Designing an antibody Fv against a DUF1450 domain-containing protein

The target is a DUF1450 domain-containing protein from Bacilli.

Target sequence: MGIIIEVCDYNLLSAMKLEKIFDRPDIAVMSYDCMNFCGMCSMGPYAMVNGQRVFGKTIDDCISKIKAVVEKELQELDNLY

Starting Fv, numbered sequentially along each chain: VH: QVQLVQSGAEVKKPGSSVKVSCKASGGSLSSLTISWVRQAPGQGLEWMGWIIGSDGTTNYAQKFQGRVIITADESSNTAYMELNSLKSEDTAVYYCAKLGIGIRYIGGGQIFTDESIWGQGTMVTVSS VL: DIVLTQTPLSLPVSLGDQASISCRSSQSFLSEYVVNRFHWYLQKPGQSPKLLIYKVSNRASGVPDRFSGSGSGTDFTLKISRVEAEDLGVYFCSQSPPNRRATFGAGTKLELK

Structure prediction before any mutation:
């Protein structure tokens, strides 16, 4: 149905304005008080993109990787329709 | 919207312990991080620690390390804060709170905010 | 640890006045990475704190537009354009860095002269 980007409110990535970067009508950006304890919130910047975990060594690296996953997901959605 | 309801006021003697409950409703405790914050009479807010409801992981403020135990019971949807070796300076209102903020955006537009929520507070008086 | 210093600690006003409350963080916010972790709460007499402004400048639900938040670096400000009776109480700034250790300012009591 579209792209869902999920970020823990306590993760470093939550300080970024991802909704301005991913402002397409088919993209939702969500932040949560708690996503899952899986140990990721304190280990570095990360997000979930359609259930796929995306990690970066830096915030900029993580955003670049999120963009790559989003582009791939958008291409696959376009191929279905 | 999540609501947090706390147990009633308590009067305690120095050296004893207190255990305050915080029941969540309108949502699952397993989806929350619950903080405990206290406020001595006429004073400011002092963060004590948190628990991650999904796995029971805790983090305590250094001042309370060794005296505070924060737990959660998923079956009752209730978090607990136990403070041991009470002293008169522990007299305060104790709050549980969801301090995290959830925001949902579609197409760059904010459509929903899951705001921070505080319990009503529990007065604990420590006197001889 | 972060220390938040609020000024003034007491702010006597008349209804209709403009009010301004400052909060200074001991930790530098030279990076956008941490600026969004700053909030304001209002605690009315006999009540628990309630979220007023989140992430520097966003009003919480039901908060009138006479409240505004701003800030940059280590300096944050809450302004009330025209104080009403319902605005009286204690205002706290708060900051929660990535380690989730929340810190609160000492509070500013907004009260009638």
């Amino acid at each position: 149905m579209g792209i869902i980007i999920e970020v823990c409110d306590y993760n470093l990535l939550s300080a970024m304005k991802l909704e301005k970067i991913f402002d397409r009508p088919d993209i939702a950006v969500m932040s949560y008080d708690c996503m899952n304890f899986c140990g990721m919130c304190s280990m570095g910047p990360y997000a979930m993109v359609n259930g796929q975990r995306v990690f970066g060594k830096t915030i900029d690296d993580c955003i670049s990787k999120i963009k790559a996953v989003v582009e791939k997901e958008l291409q696959e959605l376009d191929n279905l329709y | 919207q999540v609501q947090l309801v706390q147990s009633g006021a308590e009067v305690k003697k120095p050296g004893s312990s207190v255990k305050v409950s915080c029941k969540a409703s309108g949502g699952s405790l397993s989806s929350l991080t619950i903080s405990w914050v206290r406020q001595a009479p006429g004073q400011g807010l002092e963060w004590m620690g948190w628990i991650i409801g999904s796995d029971g992981t805790t983090n305590y403020a250094q001042k309370f390390q060794g005296r505070v135990i924060i737990t959660a019971d998923e079956s009752s949807n209730t978090a607990y804060m136990e403070l041991n070796s009470l002293k008169s300076e522990d007299t305060a209102v104790y709050y549980c709170a969801k301090l995290g903020i959830g925001i949902r955006y579609i197409g760059g537009g904010q459509i929903f905010t899951d705001e921070s929520i505080w319990g009503q507070g529990t007065m604990v008086t420590v006197s001889s | 640890d972060i220390v938040l210093t609020q000024t003034p600690l007491s702010l006597p006003v008349s209804l209709g006045d403009q009010a301004s409350i400052s909060c200074r963080s001991s930790q530098s916010f030279l990076s956008e990475y941490v600026v969004n972790r700053f909030h304001w709460y209002l605690q009315k007499p006999g009540q628990s704190p309630k979220l007023l402004i989140y992430k520097v400048s966003n009003r919480a639900s039901g908060v009138p537009d006479r409240f505004s938040g701003s800030g940059s670096g280590t300096d944050f400000t809450l302004k009330i354009s025209r104080v009403e009776a319902e605005d009286l109480g204690v205002y706290f700034c708060s900051q929660s860095p990535p380690n989730r250790r929340a810190t609160f300012g000492a509070g500013t009591k907004l009260e009638l002269k």

Every structure here is computed, and every effect comes from comparing predicted interfaces rather than from measurement.

Q: What does light R37->P do in CDR-L1?

A: Predicted binding is greatly reduced. In the starting design, the arginine rests against target Y10 and forms a hydrogen bond to the backbone of target D9. With proline, the complex cannot be modelled reliably. A short ring with no hydrogen-bond donor is probably a poor substitute for arginine's long, polar side chain.

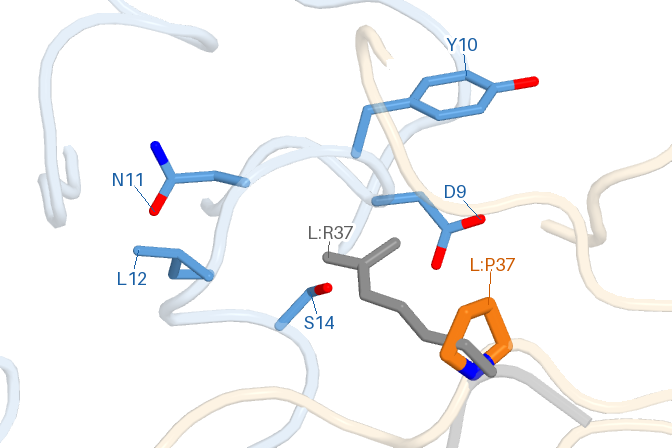
Light R37->P laid onto the earlier design's pose near target D9, Y10 and N11, with the old side chain gray, the new one orange and target residues blue. Here and below, any dashes link polar atoms that lie close in one sampled model; the description keeps to bonds found in a majority of the models.

Q: How does heavy I101->L, in CDR-H3, fare?

A: It scores far below the parent sequence, which is still the starting design. The isoleucine only grazes target D9 and S31, yet leucine leaves the binding position uncertain. Such faint contacts do not explain the result, though isoleucine's branch near the backbone may help shape the loop.

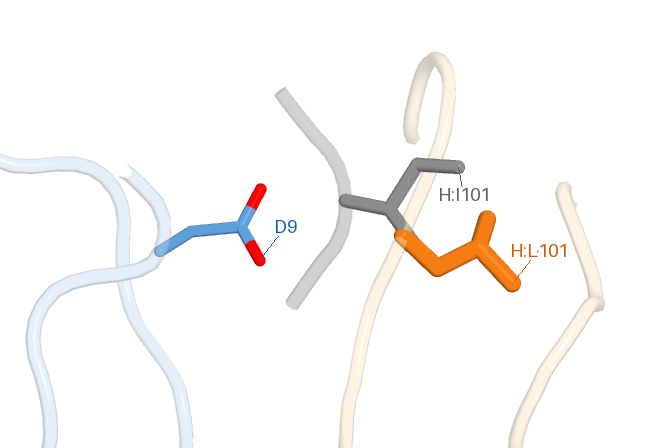
Heavy I101->L beside target D9.

Q: What happens one position earlier, with heavy G100->M?

A: The predicted loss is large. The glycine lies in light contact with target D9, Y10 and D33, and the methionine variant finds no dependable placement. There may be too little room here for a long side chain.

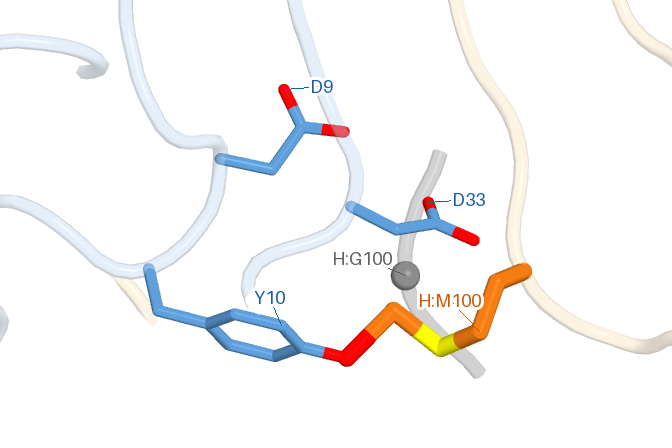
Heavy G100->M among target D9, Y10 and D33.

Q: What about heavy G108->R, further along CDR-H3?

A: This variant is expected to be a much weaker binder. The glycine skims target E19, F22 and D23. Arginine might seem to suit the two acids, but no convincing complex emerges. Glycine's small size or backbone freedom may count for more than a matching charge.

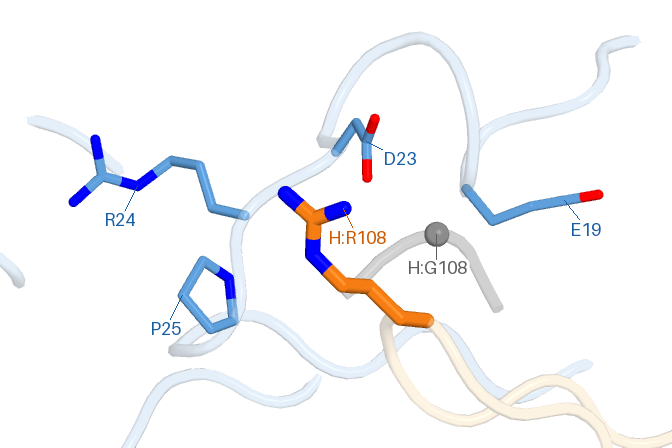
Heavy G108->R near target E19, D23, R24 and P25.

Q: How does light R37->D compare with the parent sequence?

A: The predicted effect is strongly negative. Arginine's contacts with target Y10 and the D9 backbone give way to an unresolved binding position. Aspartate is shorter and puts a negative charge near target D9, but since proline also scores poorly, losing the arginine is the likelier common cause.

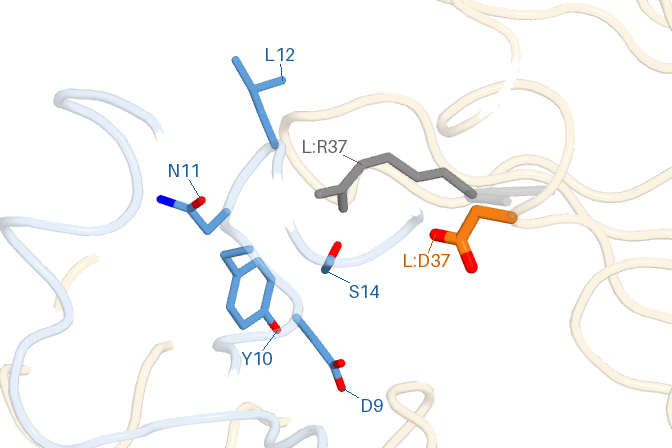
Light R37->D near target D9, Y10, N11, L12 and S14.

Q: What comes of the paired CDR-H3 swaps heavy I103->L/Y105->H?

A: Predicted binding falls sharply. In the parent sequence, heavy I103 and Y105 form backbone-to-backbone hydrogen bonds with target S31 and V29, respectively, along a target strand. The tyrosine also lies against target E19 and V29. The variant cannot be placed with any certainty, and because the swaps come together, neither can be blamed alone.

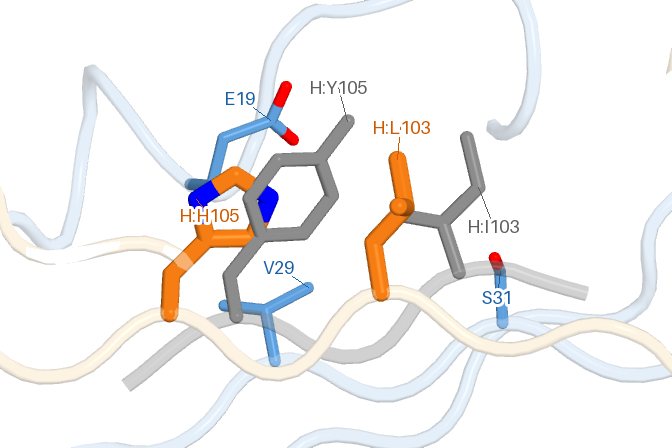
Heavy I103->L/Y105->H with target E19, V29 and S31.

Q: What is the effect of heavy G100->L?

A: It is another large predicted loss. As with methionine, glycine's light contacts with target D9, Y10 and D33 are replaced by no trustworthy arrangement. The two results suggest that bulk here crowds the target or distorts the loop.

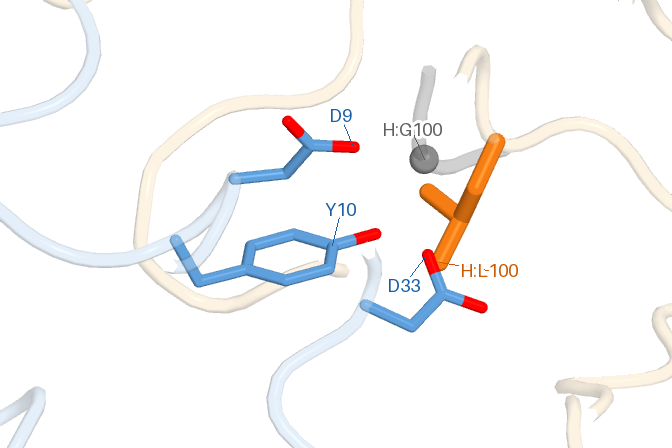
Heavy G100->L among target D9, Y10 and D33.

Q: How does heavy Y105->M do on its own?

A: The variant scores far below the parent sequence, and its position on the target is unclear. Methionine could in principle make the same backbone hydrogen bond to target V29. The loss therefore points to the side chain: tyrosine's broad ring probably covers target E19 and V29 better than a flexible chain can.

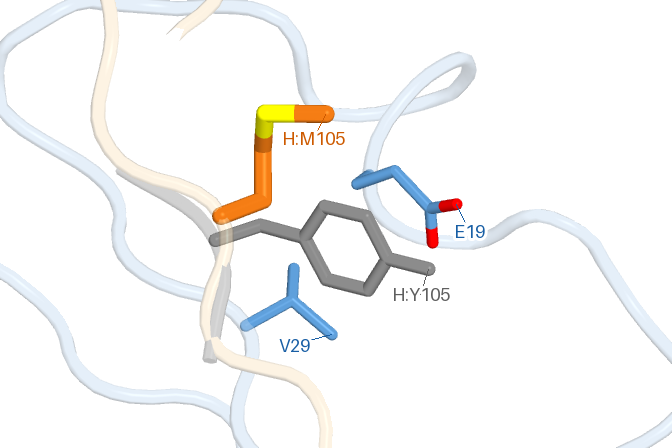
Heavy Y105->M beside target E19 and V29.

Q: What does heavy R104->L do in CDR-H3?

A: Predicted binding is improved. Both arginine and leucine sit against target M30, so the partner stays the same while the chemistry changes. Leucine plausibly suits that greasy strand residue better, with no charge to shelter from water. The swap is carried forward into the parent sequence.

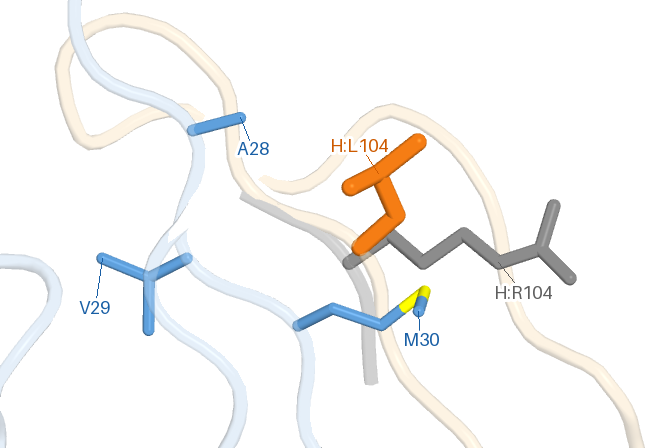
Heavy R104->L beside target A28, V29 and M30.

Q: What follows from heavy S31->Q/I103->M, in CDR-H1 and CDR-H3?

A: This variant is expected to be a weaker binder. Heavy S31 has no consistent target contact, while the glutamine brushes target D33, C34 and N36. The methionine keeps the backbone pairing with target S31 and adds a hydrogen bond from its backbone to that serine. However, heavy Y105 loses its packing against target V29. That may outweigh the additions, though the pair does not reveal which swap is responsible.

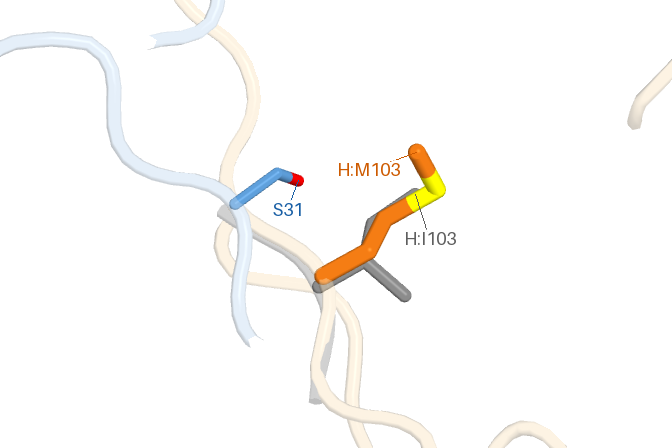
Heavy I103->M beside target S31.

Q: Where does heavy Y105->I land?

A: It lands far below the parent sequence in predicted binding. Tyrosine packs against target E19 and V29 and pairs with the V29 backbone, whereas isoleucine yields no reliable complex. Taken with methionine, this suggests that being hydrophobic is not enough, and that the position needs tyrosine's size and shape.

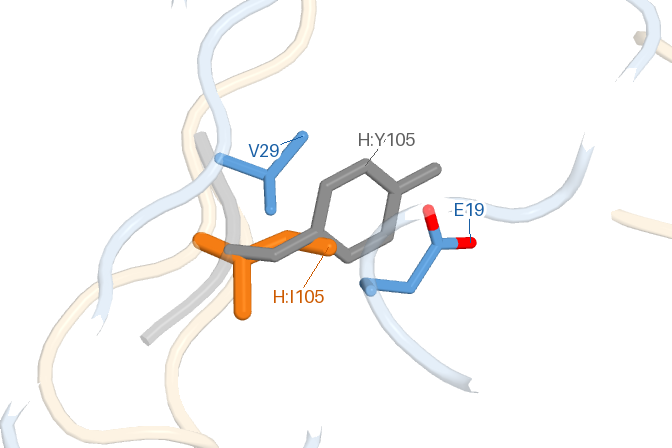
Heavy Y105->I beside target E19 and V29.

Q: What does light P97->D do in CDR-L3?

A: It brings a predicted gain and joins the parent sequence. Proline and aspartate each make only glancing contact with target Y10, so the contacts do not account for the result. Removing the rigid proline may let the loop settle differently.

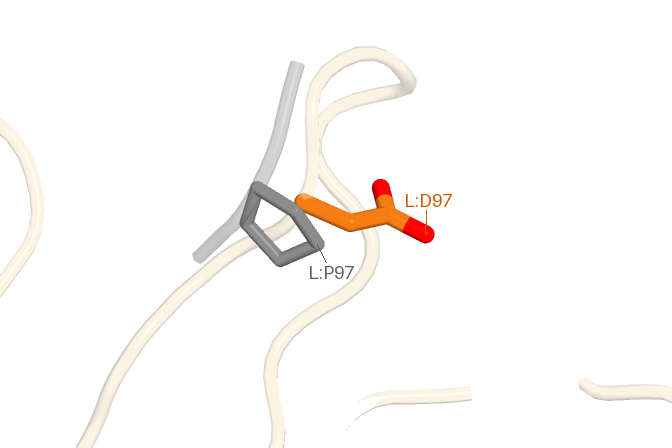
Light P97->D, with the old binder laid onto the new pose and no target residue near enough to be drawn.

Q: How does heavy G107->P, in CDR-H3, fare?

A: Predicted binding is much reduced. The glycine forms backbone-to-backbone hydrogen bonds with target R24 and I27. Proline instead leans on target P25, those bonds disappear, and the binder shifts on the target. Proline lacks a backbone NH and restricts the chain's angles, which likely prevents the original pairing.

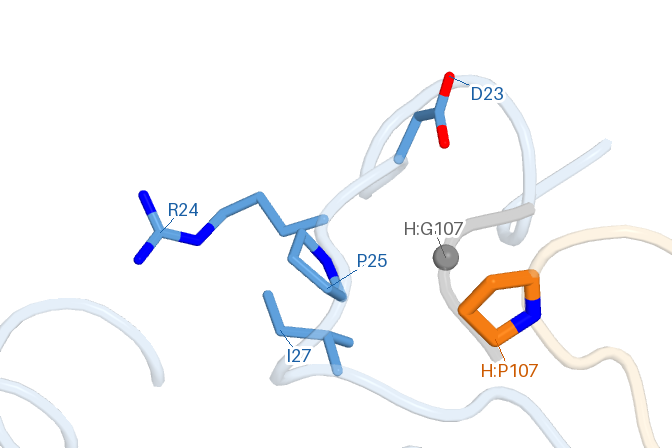
Heavy G107->P near target D23, R24, P25 and I27.

Q: What happens with heavy G102->T/light P98->L, in CDR-H3 and CDR-L3?

A: The variant is expected to be a stronger binder, and both swaps are carried forward. The glycine only skirts target S31 and Y32, while threonine nestles against target M30 and Y32. Light position 98 just grazes target Y10 either way. Elsewhere, light N36 gains hydrogen bonds to the side chain and backbone of target S14, and light K55 gains one to target S31. The new packing may seat the whole Fv better, but this variant alone cannot divide the credit.

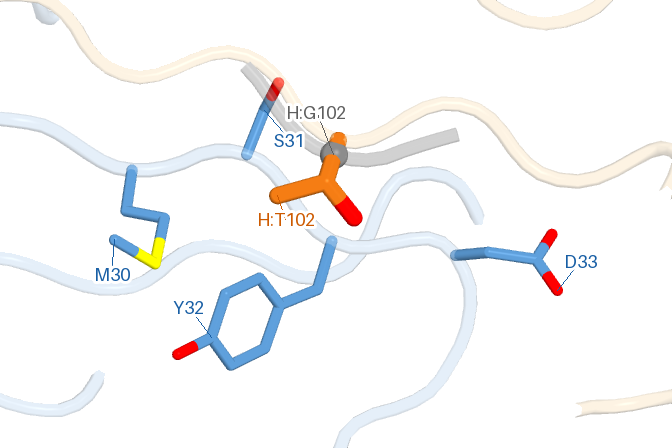
Heavy G102->T with target M30, S31, Y32 and D33.

Q: What is the effect of heavy G108->I?

A: The predicted effect is strongly negative. In place of glycine's faint contacts with target E19, F22 and D23, isoleucine presses against target K20 and D23, and its backbone forms a hydrogen bond to D23. Heavy I106 also gains contact with target M1 and P25. These additions do not explain a loss. As with arginine, the cost may lie in giving up a glycine that lets the loop turn comfortably.

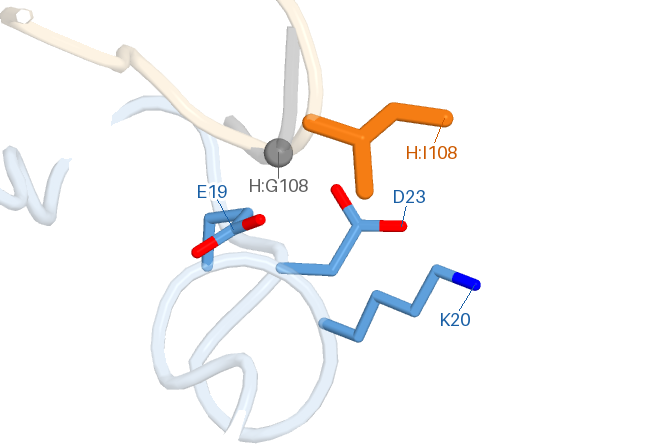
Heavy G108->I near target E19, K20 and D23.

Q: What does light R37->P do in the current parent sequence?

A: Predicted binding is reduced, though less severely than in the starting design. Here both arginine and proline rest against target Y10, but with proline, light N36 loses its hydrogen bond to the side chain of target S14. Proline may disturb its neighbour in the loop, and the reworked interface may be better able to hold the complex together.

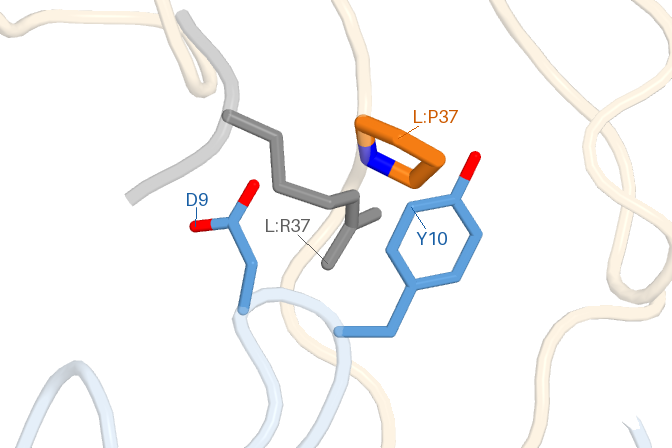
Light R37->P beside target D9 and Y10.

Q: What happens when light L98->P restores the original proline?

A: Predicted binding is essentially unchanged, and the parent sequence keeps its leucine. Either residue has only marginal contact with target Y10. Since this reversal leaves heavy T102 in place, the earlier paired gain is most reasonably credited to the threonine.

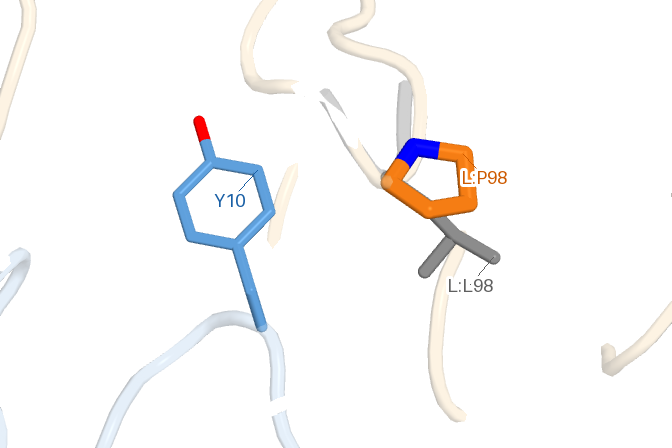
Light L98->P beside target Y10.

Q: How does heavy I103->M do on its own?

A: It scores below the parent sequence. Both residues make the backbone-to-backbone hydrogen bond with target S31, so the contacts offer no explanation. Isoleucine branches near the backbone and favors an extended strand, which may steady the pairing. That would fit the earlier losses in variants carrying leucine or methionine here, although those had other swaps too.

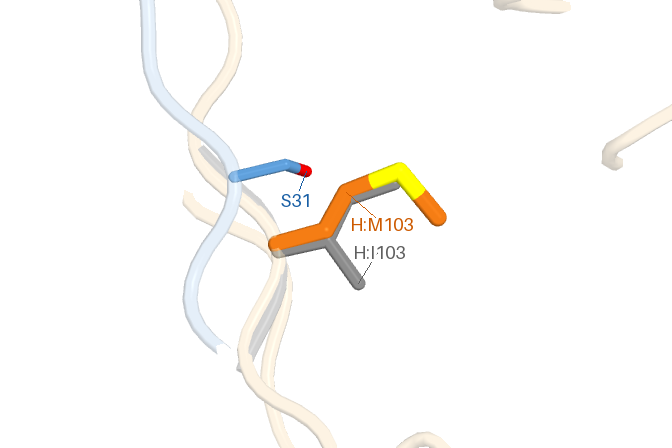
Heavy I103->M beside target S31.

The best design overall carries heavy G102->T/R104->L and light P97->D/P98->L. It is expected to be a much stronger binder than the starting design, and its interface is modelled with confidence.

Final Fv: VH: QVQLVQSGAEVKKPGSSVKVSCKASGGSLSSLTISWVRQAPGQGLEWMGWIIGSDGTTNYAQKFQGRVIITADESSNTAYMELNSLKSEDTAVYYCAKLGITILYIGGGQIFTDESIWGQGTMVTVSS VL: DIVLTQTPLSLPVSLGDQASISCRSSQSFLSEYVVNRFHWYLQKPGQSPKLLIYKVSNRASGVPDRFSGSGSGTDFTLKISRVEAEDLGVYFCSQSDLNRRATFGAGTKLELK

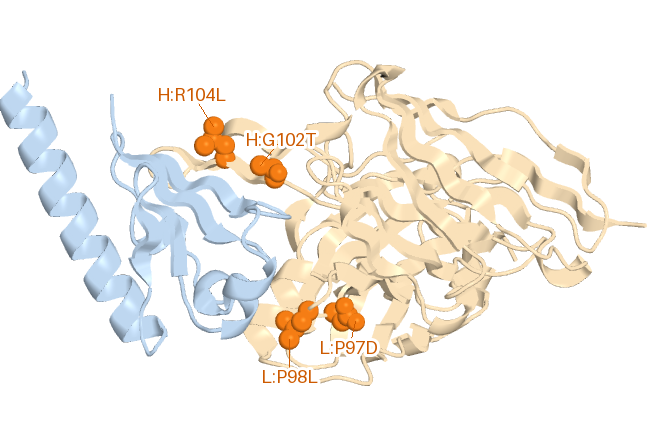
The whole final complex, with the target pale blue, the binder pale orange and the side chains that differ from the start as orange spheres.

What the predictions favor against this target is a CDR-H3 that runs along the strand from target I27 to Y32. Heavy I103 and Y105 pair with the backbone of target S31 and V29, and heavy G107 with that of target R24 and I27. The preferred side chains are a compact threonine at heavy 102 against target M30 and Y32, isoleucine at heavy 103, a hydrophobic leucine at heavy 104 against target M30, and tyrosine's ring at heavy 105 over target E19 and V29. Heavy I106 adds packing against target A28.

The light chain covers the region around target Y10. Light R37, S96 and R100 gather against that tyrosine, with S96 forming a hydrogen bond to it and R100 also reaching target C34 and C38. Light K55 supplies a positive charge for a salt bridge with target D9 and a hydrogen bond to target S31, while the polar light N36 bonds to target S14. Light L30, E32 and Y33 between them cover target N11, L12 and A15. Of these positions only light 37 is varied, and it prefers arginine. Nearby, aspartate is favored over proline at light 97, while light 98 accepts leucine or proline.

The predictions argue against bulky residues at heavy G100 and G108, proline at heavy G107, and proline or aspartate at light R37. They also discourage trading heavy I101, I103 or Y105 for the other hydrophobic residues tried. A residue with little target contact may still be holding the loop in shape, and extra contacts do not by themselves improve predicted binding.